Student: The target is a VapC family toxin from a Rhizobium type II toxin-antitoxin system.

Target sequence: MKILLDTPVLLWVAADSVELDEPARRLILDDGNDLYFSAASIWEIGLRGASSFDGPPVDVRMLRRGLLDAGYREVPLRSEHAMAVGDFEDLPVDSFARLLLAQARYEGLLLMTAKPGLIAQKAGILPI

Starting minibinder: MTIEEKLRELIEAVIEEAAKGPESKSSPEMKEIASRLRELIAKGPKTKMEGMLILRSYFLLGYLKLQ

The two are predicted to dock like this:
């Protein structure tokens, strides 16, 4: 599977958080899966700080370097992603979450998320 | 020792050095740990477990930098 981790999940993996349950951990450790993170998540963490996700302080430059050196693939922000955000205006989630869903749909990735508003979409979602 | 085992030892060494106090982040021992991490990742991870341990090493070093 090609898996895009949403912003909270990225932080849970990096911090070895108990929020990352065993089924999700097993998917992340499966060598048959390709793991992705979005430049939008890097922007979100840099703009809002990790405390907005109930996590410890994060050096965002070290986090991005660590993701890349760990073999995760970065999804850059493209105009096609931004244009597709409008398809999800009715979702009860913030603008960053809508952008991640748009990126996942456009790039053919499964979005790994615990957000109830995204899980309700079902299509292209890997719920945790 | 495997790369996985070396990374686990490196993570434990970071934790032990950090427990010595705030000055540990610039200590010769911490600098050696950072150098060893760069060597271990030079060829890239071969498994998702190696990747995750690399990511956690960067996260921990970044967290200590912010203390």
């Amino acid at each position: 599977m090609k898996i895009l981790l949403d912003t909270p999940v990225l932080l849970w993996v990096a911090a070895d958080s108990v929020e990352l349950d065993e089924p999700a951990r097993r998917l992340i450790l499966d060598d048959g899966n390709d793991l992705y993170f979005s430049a939008a998540s890097i922007w979100e963490i840099g703009l809002r700080g990790a405390s907005s996700f109930d996590g410890p302080p994060v050096d965002v430059r070290m986090l991005r370097r660590g993701l890349l050196d760990a073999g995760y693939r970065e999804v850059p922000l493209r105009s096609e992603h931004a244009m597709a955000v409008g398809d999800f205006e009715d979702l009860p989630v913030d603008s960053f979450a809508r952008l991640l869903l748009a990126q996942a749909r456009y790039e053919g990735l499964l979005l790994m998320t615990a957000k109830p508003g995204l899980i309700a979409q079902k299509a292209g979602i890997l719920p945790i | 020792m495997t790369i996985e085992e070396k990374l686990r030892e490196l993570i434990e060494a970071v934790i032990e050095e950090a427990a010595k106090g705030p000055e540990s982040k610039s200590s010769p021992e911490m600098k050696e740990i950072a150098s060893r991490l760069r060597e271990l990742i030079a060829k890239g991870p071969k498994t998702k477990m190696e990747g995750m341990l690399i990511l956690r090493s960067y996260f921990l070093l970044g967290y200590l930098k912010l203390q």

Tutor: All structures and binding effects here are predictions from computer models, not measurements.

Student: True or false: with p.Gly62Pro + p.Tyr63Glu + p.Leu66Lys, the binder falls below our baseline, the starting design.

Tutor: True, predicted binding is far weaker. Binder Tyr63 and Leu66 lie against the target's Pro56–Asp59 loop, and their charged replacements make no lasting contact. Proline may also distort the binder's fourth helix, its main binding surface.

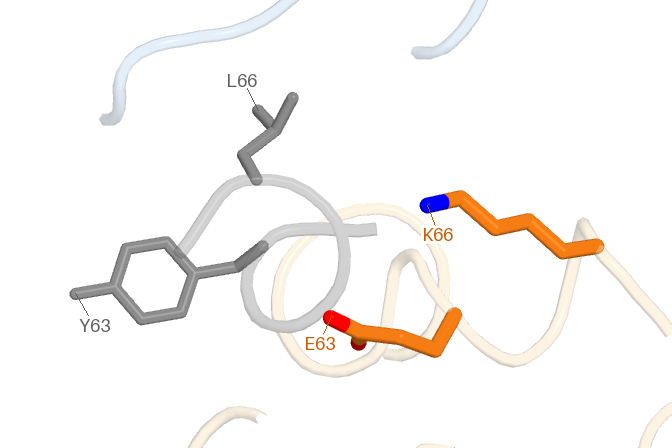
Overlay of p.Leu66Lys + p.Tyr63Glu, with old side chains gray and new ones orange; target residues, blue in close-ups, are too distant to appear. Only one of the repeated predictions is pictured each time, with dashes for its possible hydrogen bonds; only those that persist from model to model count as bonds in the text.

Student: Is p.Lys48Arg + p.Phe59Asn + p.Leu66Ala bad news for binding?

Tutor: Yes, modelled binding suffers badly. Binder Arg48 keeps much of lysine's hold, but Asn59 gives up target Ala15 and Pro56, and Ala66 only grazes the loop. Lost hydrophobic contact probably outweighs Asn59's new hydrogen bond to the target backbone.

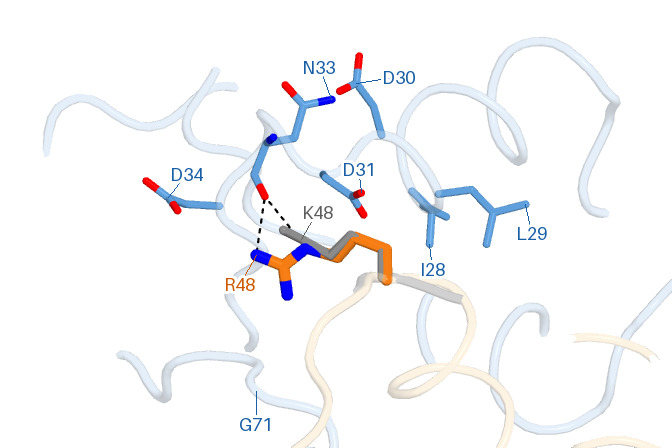
The p.Lys48Arg edit near target Ile28, Leu29, Asp31 and Asn33.

Student: Would p.Lys48Val + p.Leu55Tyr + p.Tyr58His be worth keeping?

Tutor: No, predicted binding declines sharply, and the mutant cannot be placed reliably. In the baseline, binder Leu55 nestles against target Ala14, Gly66 and Leu67, where tyrosine may be too bulky. Binder Tyr58 hydrogen-bonds to target Asp69, which histidine may not reach.

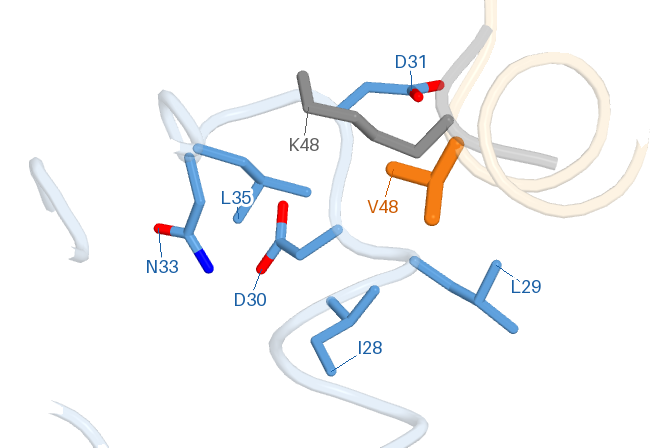
The p.Lys48Val edit, overlaid on the baseline pose, near target Leu29, Asp31 and Leu35.

Student: Does p.Pro45Gln + p.Tyr58Leu + p.Phe59Asp + p.Tyr63Trp lose affinity?

Tutor: Yes, much predicted affinity is lost, again without a trustworthy pose. Leucine cannot supply Tyr58's hydrogen bond, and aspartate brings charge where binder Phe59 covers nonpolar target Ala14, Ala15 and Pro56. Either could contribute.

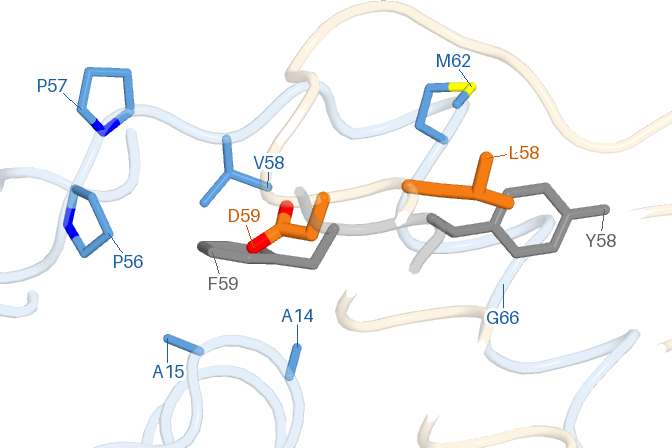
The p.Phe59Asp + p.Tyr58Leu edits, overlaid on the baseline pose, near target Ala14, Pro56 and Met62.

Student: Would p.Met52Ile + p.Leu55Ala + p.Arg56Val + p.Tyr58His bind more weakly or more strongly?

Tutor: Far more weakly, by prediction, and its placement is uncertain. The mutant shrinks binder Leu55 and Tyr58, which rest on the target helix around Gly66, and removes the arginine that pairs with target Asp16.

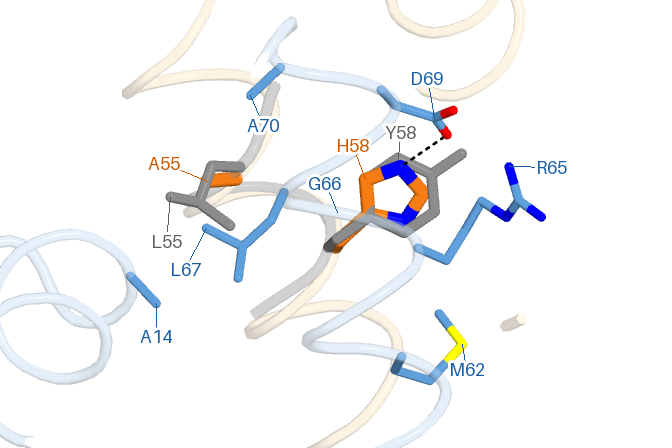
The p.Tyr58His + p.Leu55Ala edits near target Ala14, Gly66 and Asp69.

Student: Is p.Glu29Arg + p.Met52Phe + p.Tyr63Trp a stronger binder than the baseline?

Tutor: Yes, it is predicted to be stronger and becomes the baseline. Binder Met52 rests only on target Leu29, whereas Phe52 also reaches Val13 and Asp16. That broader coverage is the likeliest cause, though not isolated: binder Trp63 loses loop contact, and Arg29 has no steady partner.

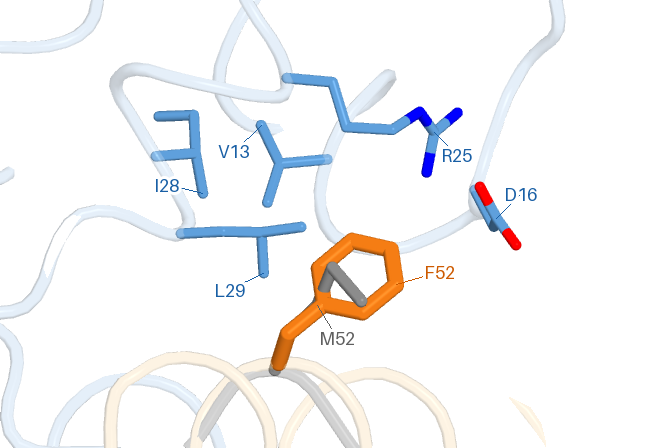
The p.Met52Phe edit near target Val13, Asp16 and Leu29.

Student: True or false: p.Lys48Tyr + p.Arg56Tyr + p.Gly62Tyr + p.Leu66Ile binds less well than this baseline.

Tutor: True, far less well in the model. The tyrosines add contacts, but binder Tyr62 takes over target Pro57, Val58 and Asp59, while Ile66 loses leucine's hold on them. The ring may crowd the helix end away; extra contacts guarantee nothing.

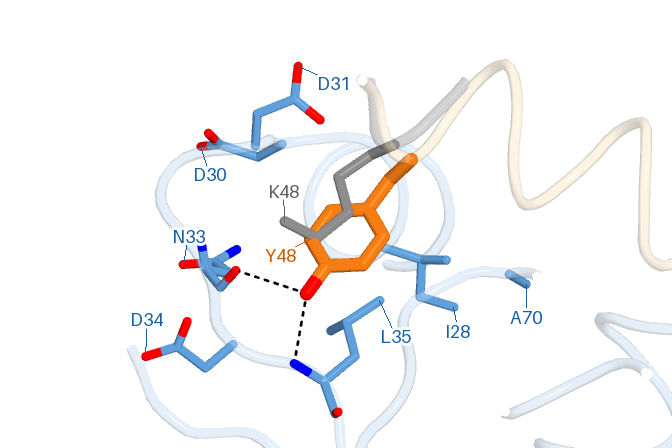
The p.Lys48Tyr edit near target Asp31, Asn33 and Leu35.

Student: Is p.Lys48Ala + p.Leu55Met + p.Arg56Asn + p.Lys65Asp bad news?

Tutor: Yes, predicted binding suffers. Binder Lys65's salt bridge to target Asp59 becomes a meeting of negative charges, a plausible penalty. Binder Ala48 also makes less contact, while Met55 keeps most of leucine's neighbours and Asn56 hydrogen-bonds to the target backbone.

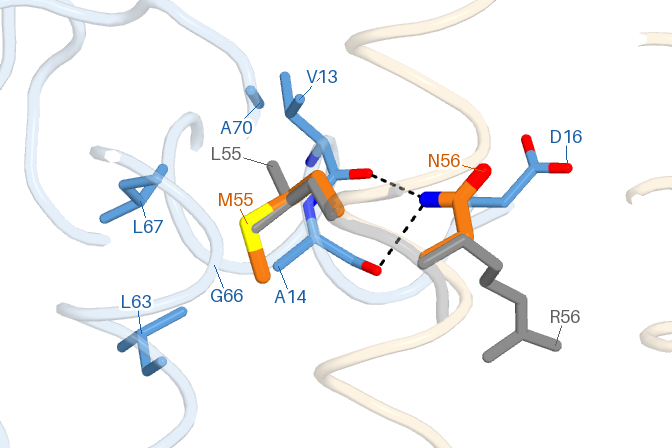
The p.Leu55Met + p.Arg56Asn edits near target Val13, Ala14 and Leu67.

Student: Is p.Lys6Gln + p.Arg8Lys + p.Leu61Met worth adopting?

Tutor: Yes, computed binding improves, so it becomes the baseline. The contacts explain little: binder positions 6 and 8 have no steady target partner, and Met61 merely brushes target Met62, as leucine does.

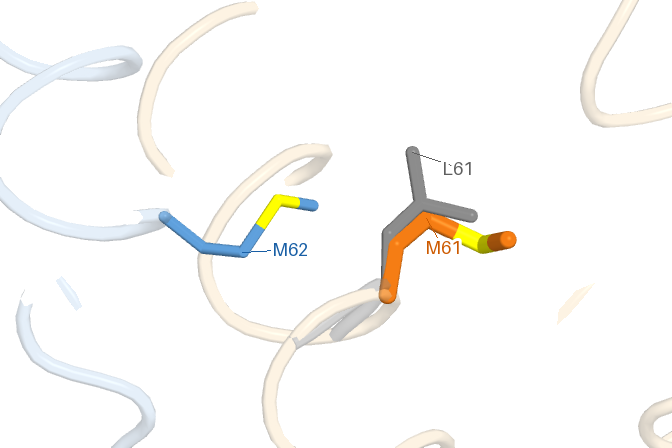
The p.Leu61Met edit beside target Met62.

Student: Does p.Gly51Tyr + p.Phe52His + p.Ile54Val + p.Met61Phe lose affinity?

Tutor: Yes, the predicted loss is large. Binder His52 covers less than phenylalanine, and the shorter Val54 slips off target Ala70 and nearly off Asp69. Binder Tyr51 settles on that alanine, perhaps wedging the surfaces apart.

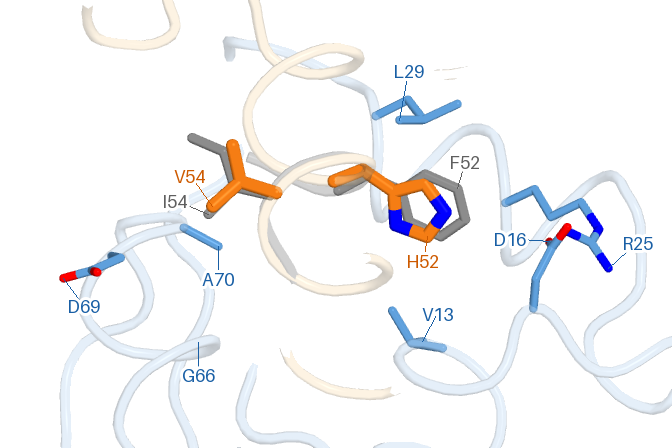
The p.Phe52His + p.Ile54Val edits near target Val13, Leu29, Asp69 and Ala70.

Student: Would p.Ile3Met + p.Val14Phe + p.Ser26Tyr + p.Phe59Tyr be weaker or stronger?

Tutor: Stronger, the model suggests, and it is our new baseline. Binder Tyr59 keeps target Ala14 and Ala15 but loses Pro56 and Val58, and the other edits make no steady target contact. The interface does not explain the gain.

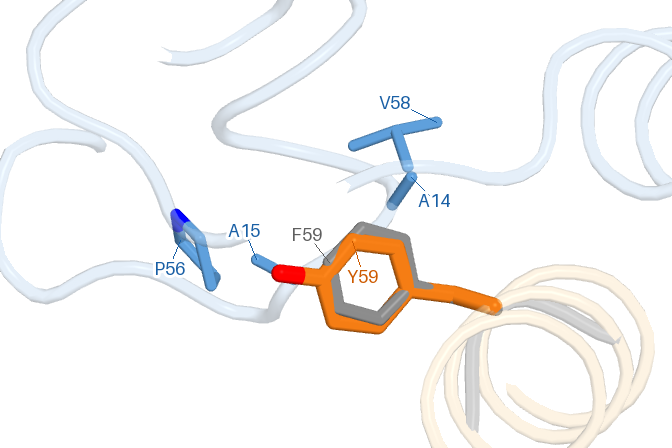
The p.Phe59Tyr edit near target Ala14, Ala15, Pro56 and Val58.

Student: Is p.Lys48Ala + p.Tyr59Phe + p.Lys65Ala stronger than the baseline?

Tutor: No, it is predicted to be about equivalent, so the baseline stays. Binder Ala48 sheds contacts but keeps its backbone hydrogen bond to target Asp31, and Ala65 drops the salt bridge. Both lysines may be dispensable, unless binder Phe59 compensates by regaining target Pro56 and Val58.

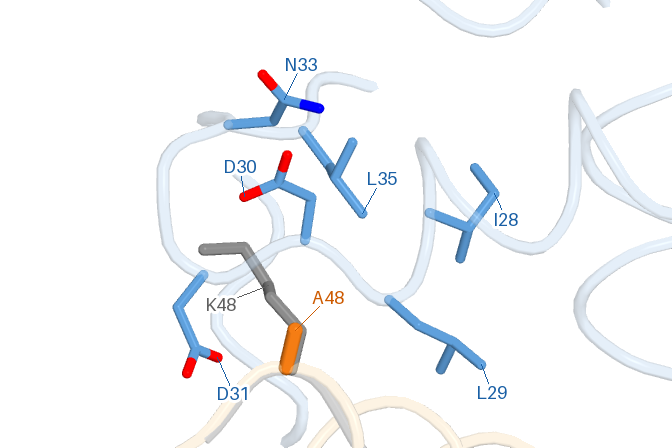
The p.Lys48Ala edit near target Leu29, Asp31 and Asn33.

Student: True or false: p.Ile41Lys + p.Phe52Gln + p.Ile54Lys + p.Trp63Met weakens binding.

Tutor: True, predicted binding falls steeply. Binder Gln52 trades the ring's packing for a hydrogen bond to target Val13's backbone. Neither new lysine forms a salt bridge with target Asp69, so hydrophobic contact seems to be lost for little return.

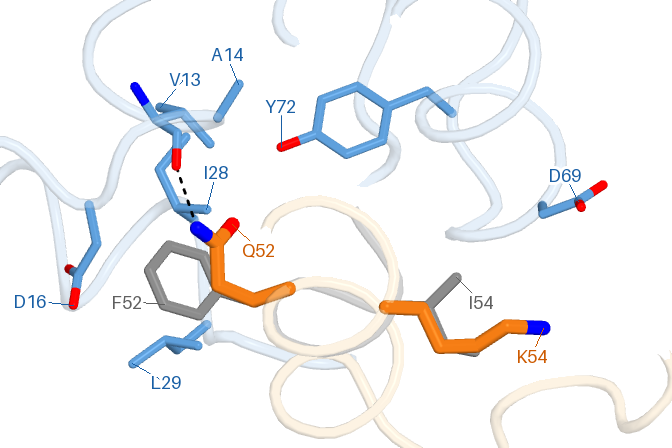
The p.Phe52Gln + p.Ile54Lys edits near target Val13, Leu29 and Asp69.

Student: Is p.Phe52Leu + p.Gly62Pro + p.Leu66Lys bad news for binding?

Tutor: Yes, very bad in the model. Binder Leu52 no longer reaches target Asp16. Binder Lys66 swaps leucine's loop packing for a salt bridge to target Asp59, while binder Lys65 loses its own. Proline may again strain the helix.

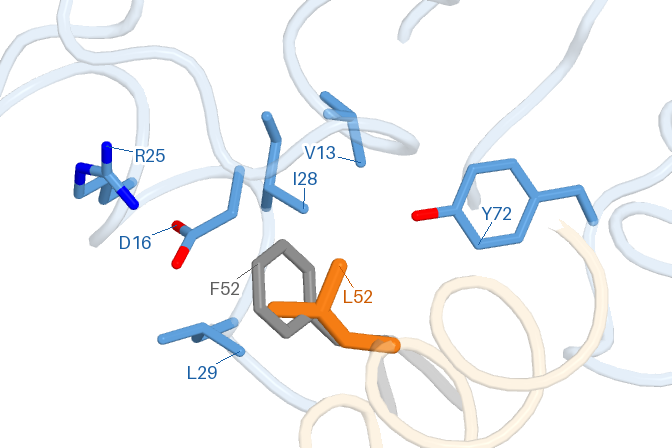
The p.Phe52Leu edit near target Val13, Asp16 and Leu29.

Student: Would p.Gly51Ala + p.Arg56Tyr + p.Tyr59Asp + p.Lys65Arg be worth keeping?

Tutor: No, predicted binding declines greatly. Binder Arg65 preserves its salt bridge and Ala51 gains packing on target Ala70, but Tyr56 forfeits the bridge to target Asp16. Binder Asp59 sets a charge against target Ala14 and Ala15, probably at a cost.

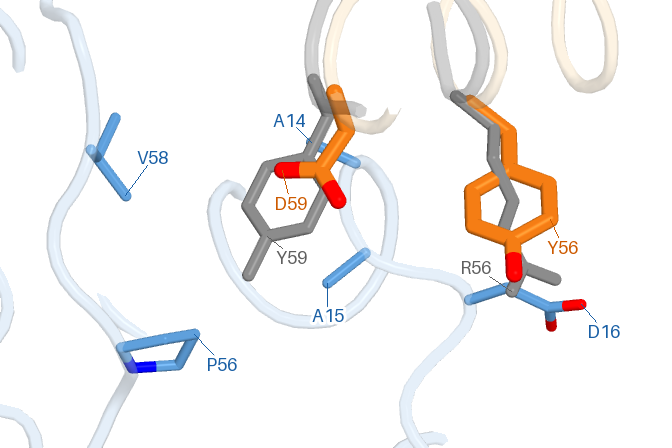
The p.Arg56Tyr + p.Tyr59Asp edits near target Ala14, Ala15 and Asp16.

Student: Does p.Thr47Ser + p.Phe52Ser + p.Ile54Gln + p.Met61Val lose affinity?

Tutor: Yes, a great deal by prediction. Contacts at binder positions 47 and 61 hardly change, but Ser52 is too small to span target Val13 and Leu29, and Gln54 only skims target Asp69. Lost packing is the likely cause.

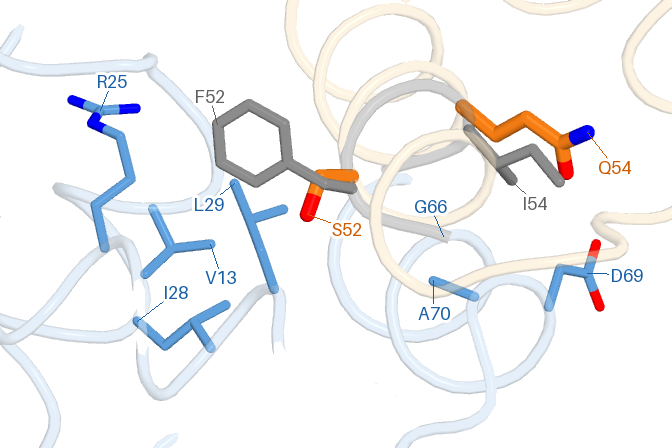
The p.Phe52Ser + p.Ile54Gln edits near target Val13, Leu29 and Asp69.

Student: Which design is best overall?

Tutor: The baseline ending with the p.Phe59Tyr mutant, which carries all three accepted sets of edits. It is predicted to bind far better than the start, with a confidently modelled interface.

Final sequence: MTMEEQLKELIEAFIEEAAKGPESKYSPRMKEIASRLRELIAKGPKTKMEGFLILRSYYLMGWLKLQ

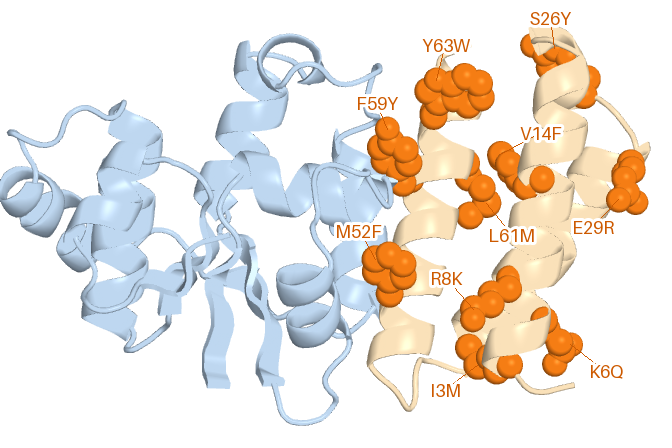
The final complex, with the target pale blue, the binder pale orange and changed side chains as orange spheres.

Student: What does this target want from a binder?

Tutor: The predictions favor a largely hydrophobic face on the fourth helix, though grouped edits make each preference an inference. Binder Phe52 spans target Val13 and Leu29, Leu55 fits against target Ala14, Gly66 and Leu67, and Ile54 and Tyr58 meet target Asp69, the tyrosine with a hydrogen bond. Binder position 59 suits phenylalanine or tyrosine over the target's alanines, and Leu66 holds the target's Pro57–Asp59 loop.

Binder Arg56 and Lys65 complement target Asp16 and Asp59, although alanine seems tolerable at 65, as it does at 48, where the backbone hydrogen bond persists. The predictions disfavor small or polar replacements at 52, 54, 59 and 66, proline or tyrosine at 62, and negative charge at 65.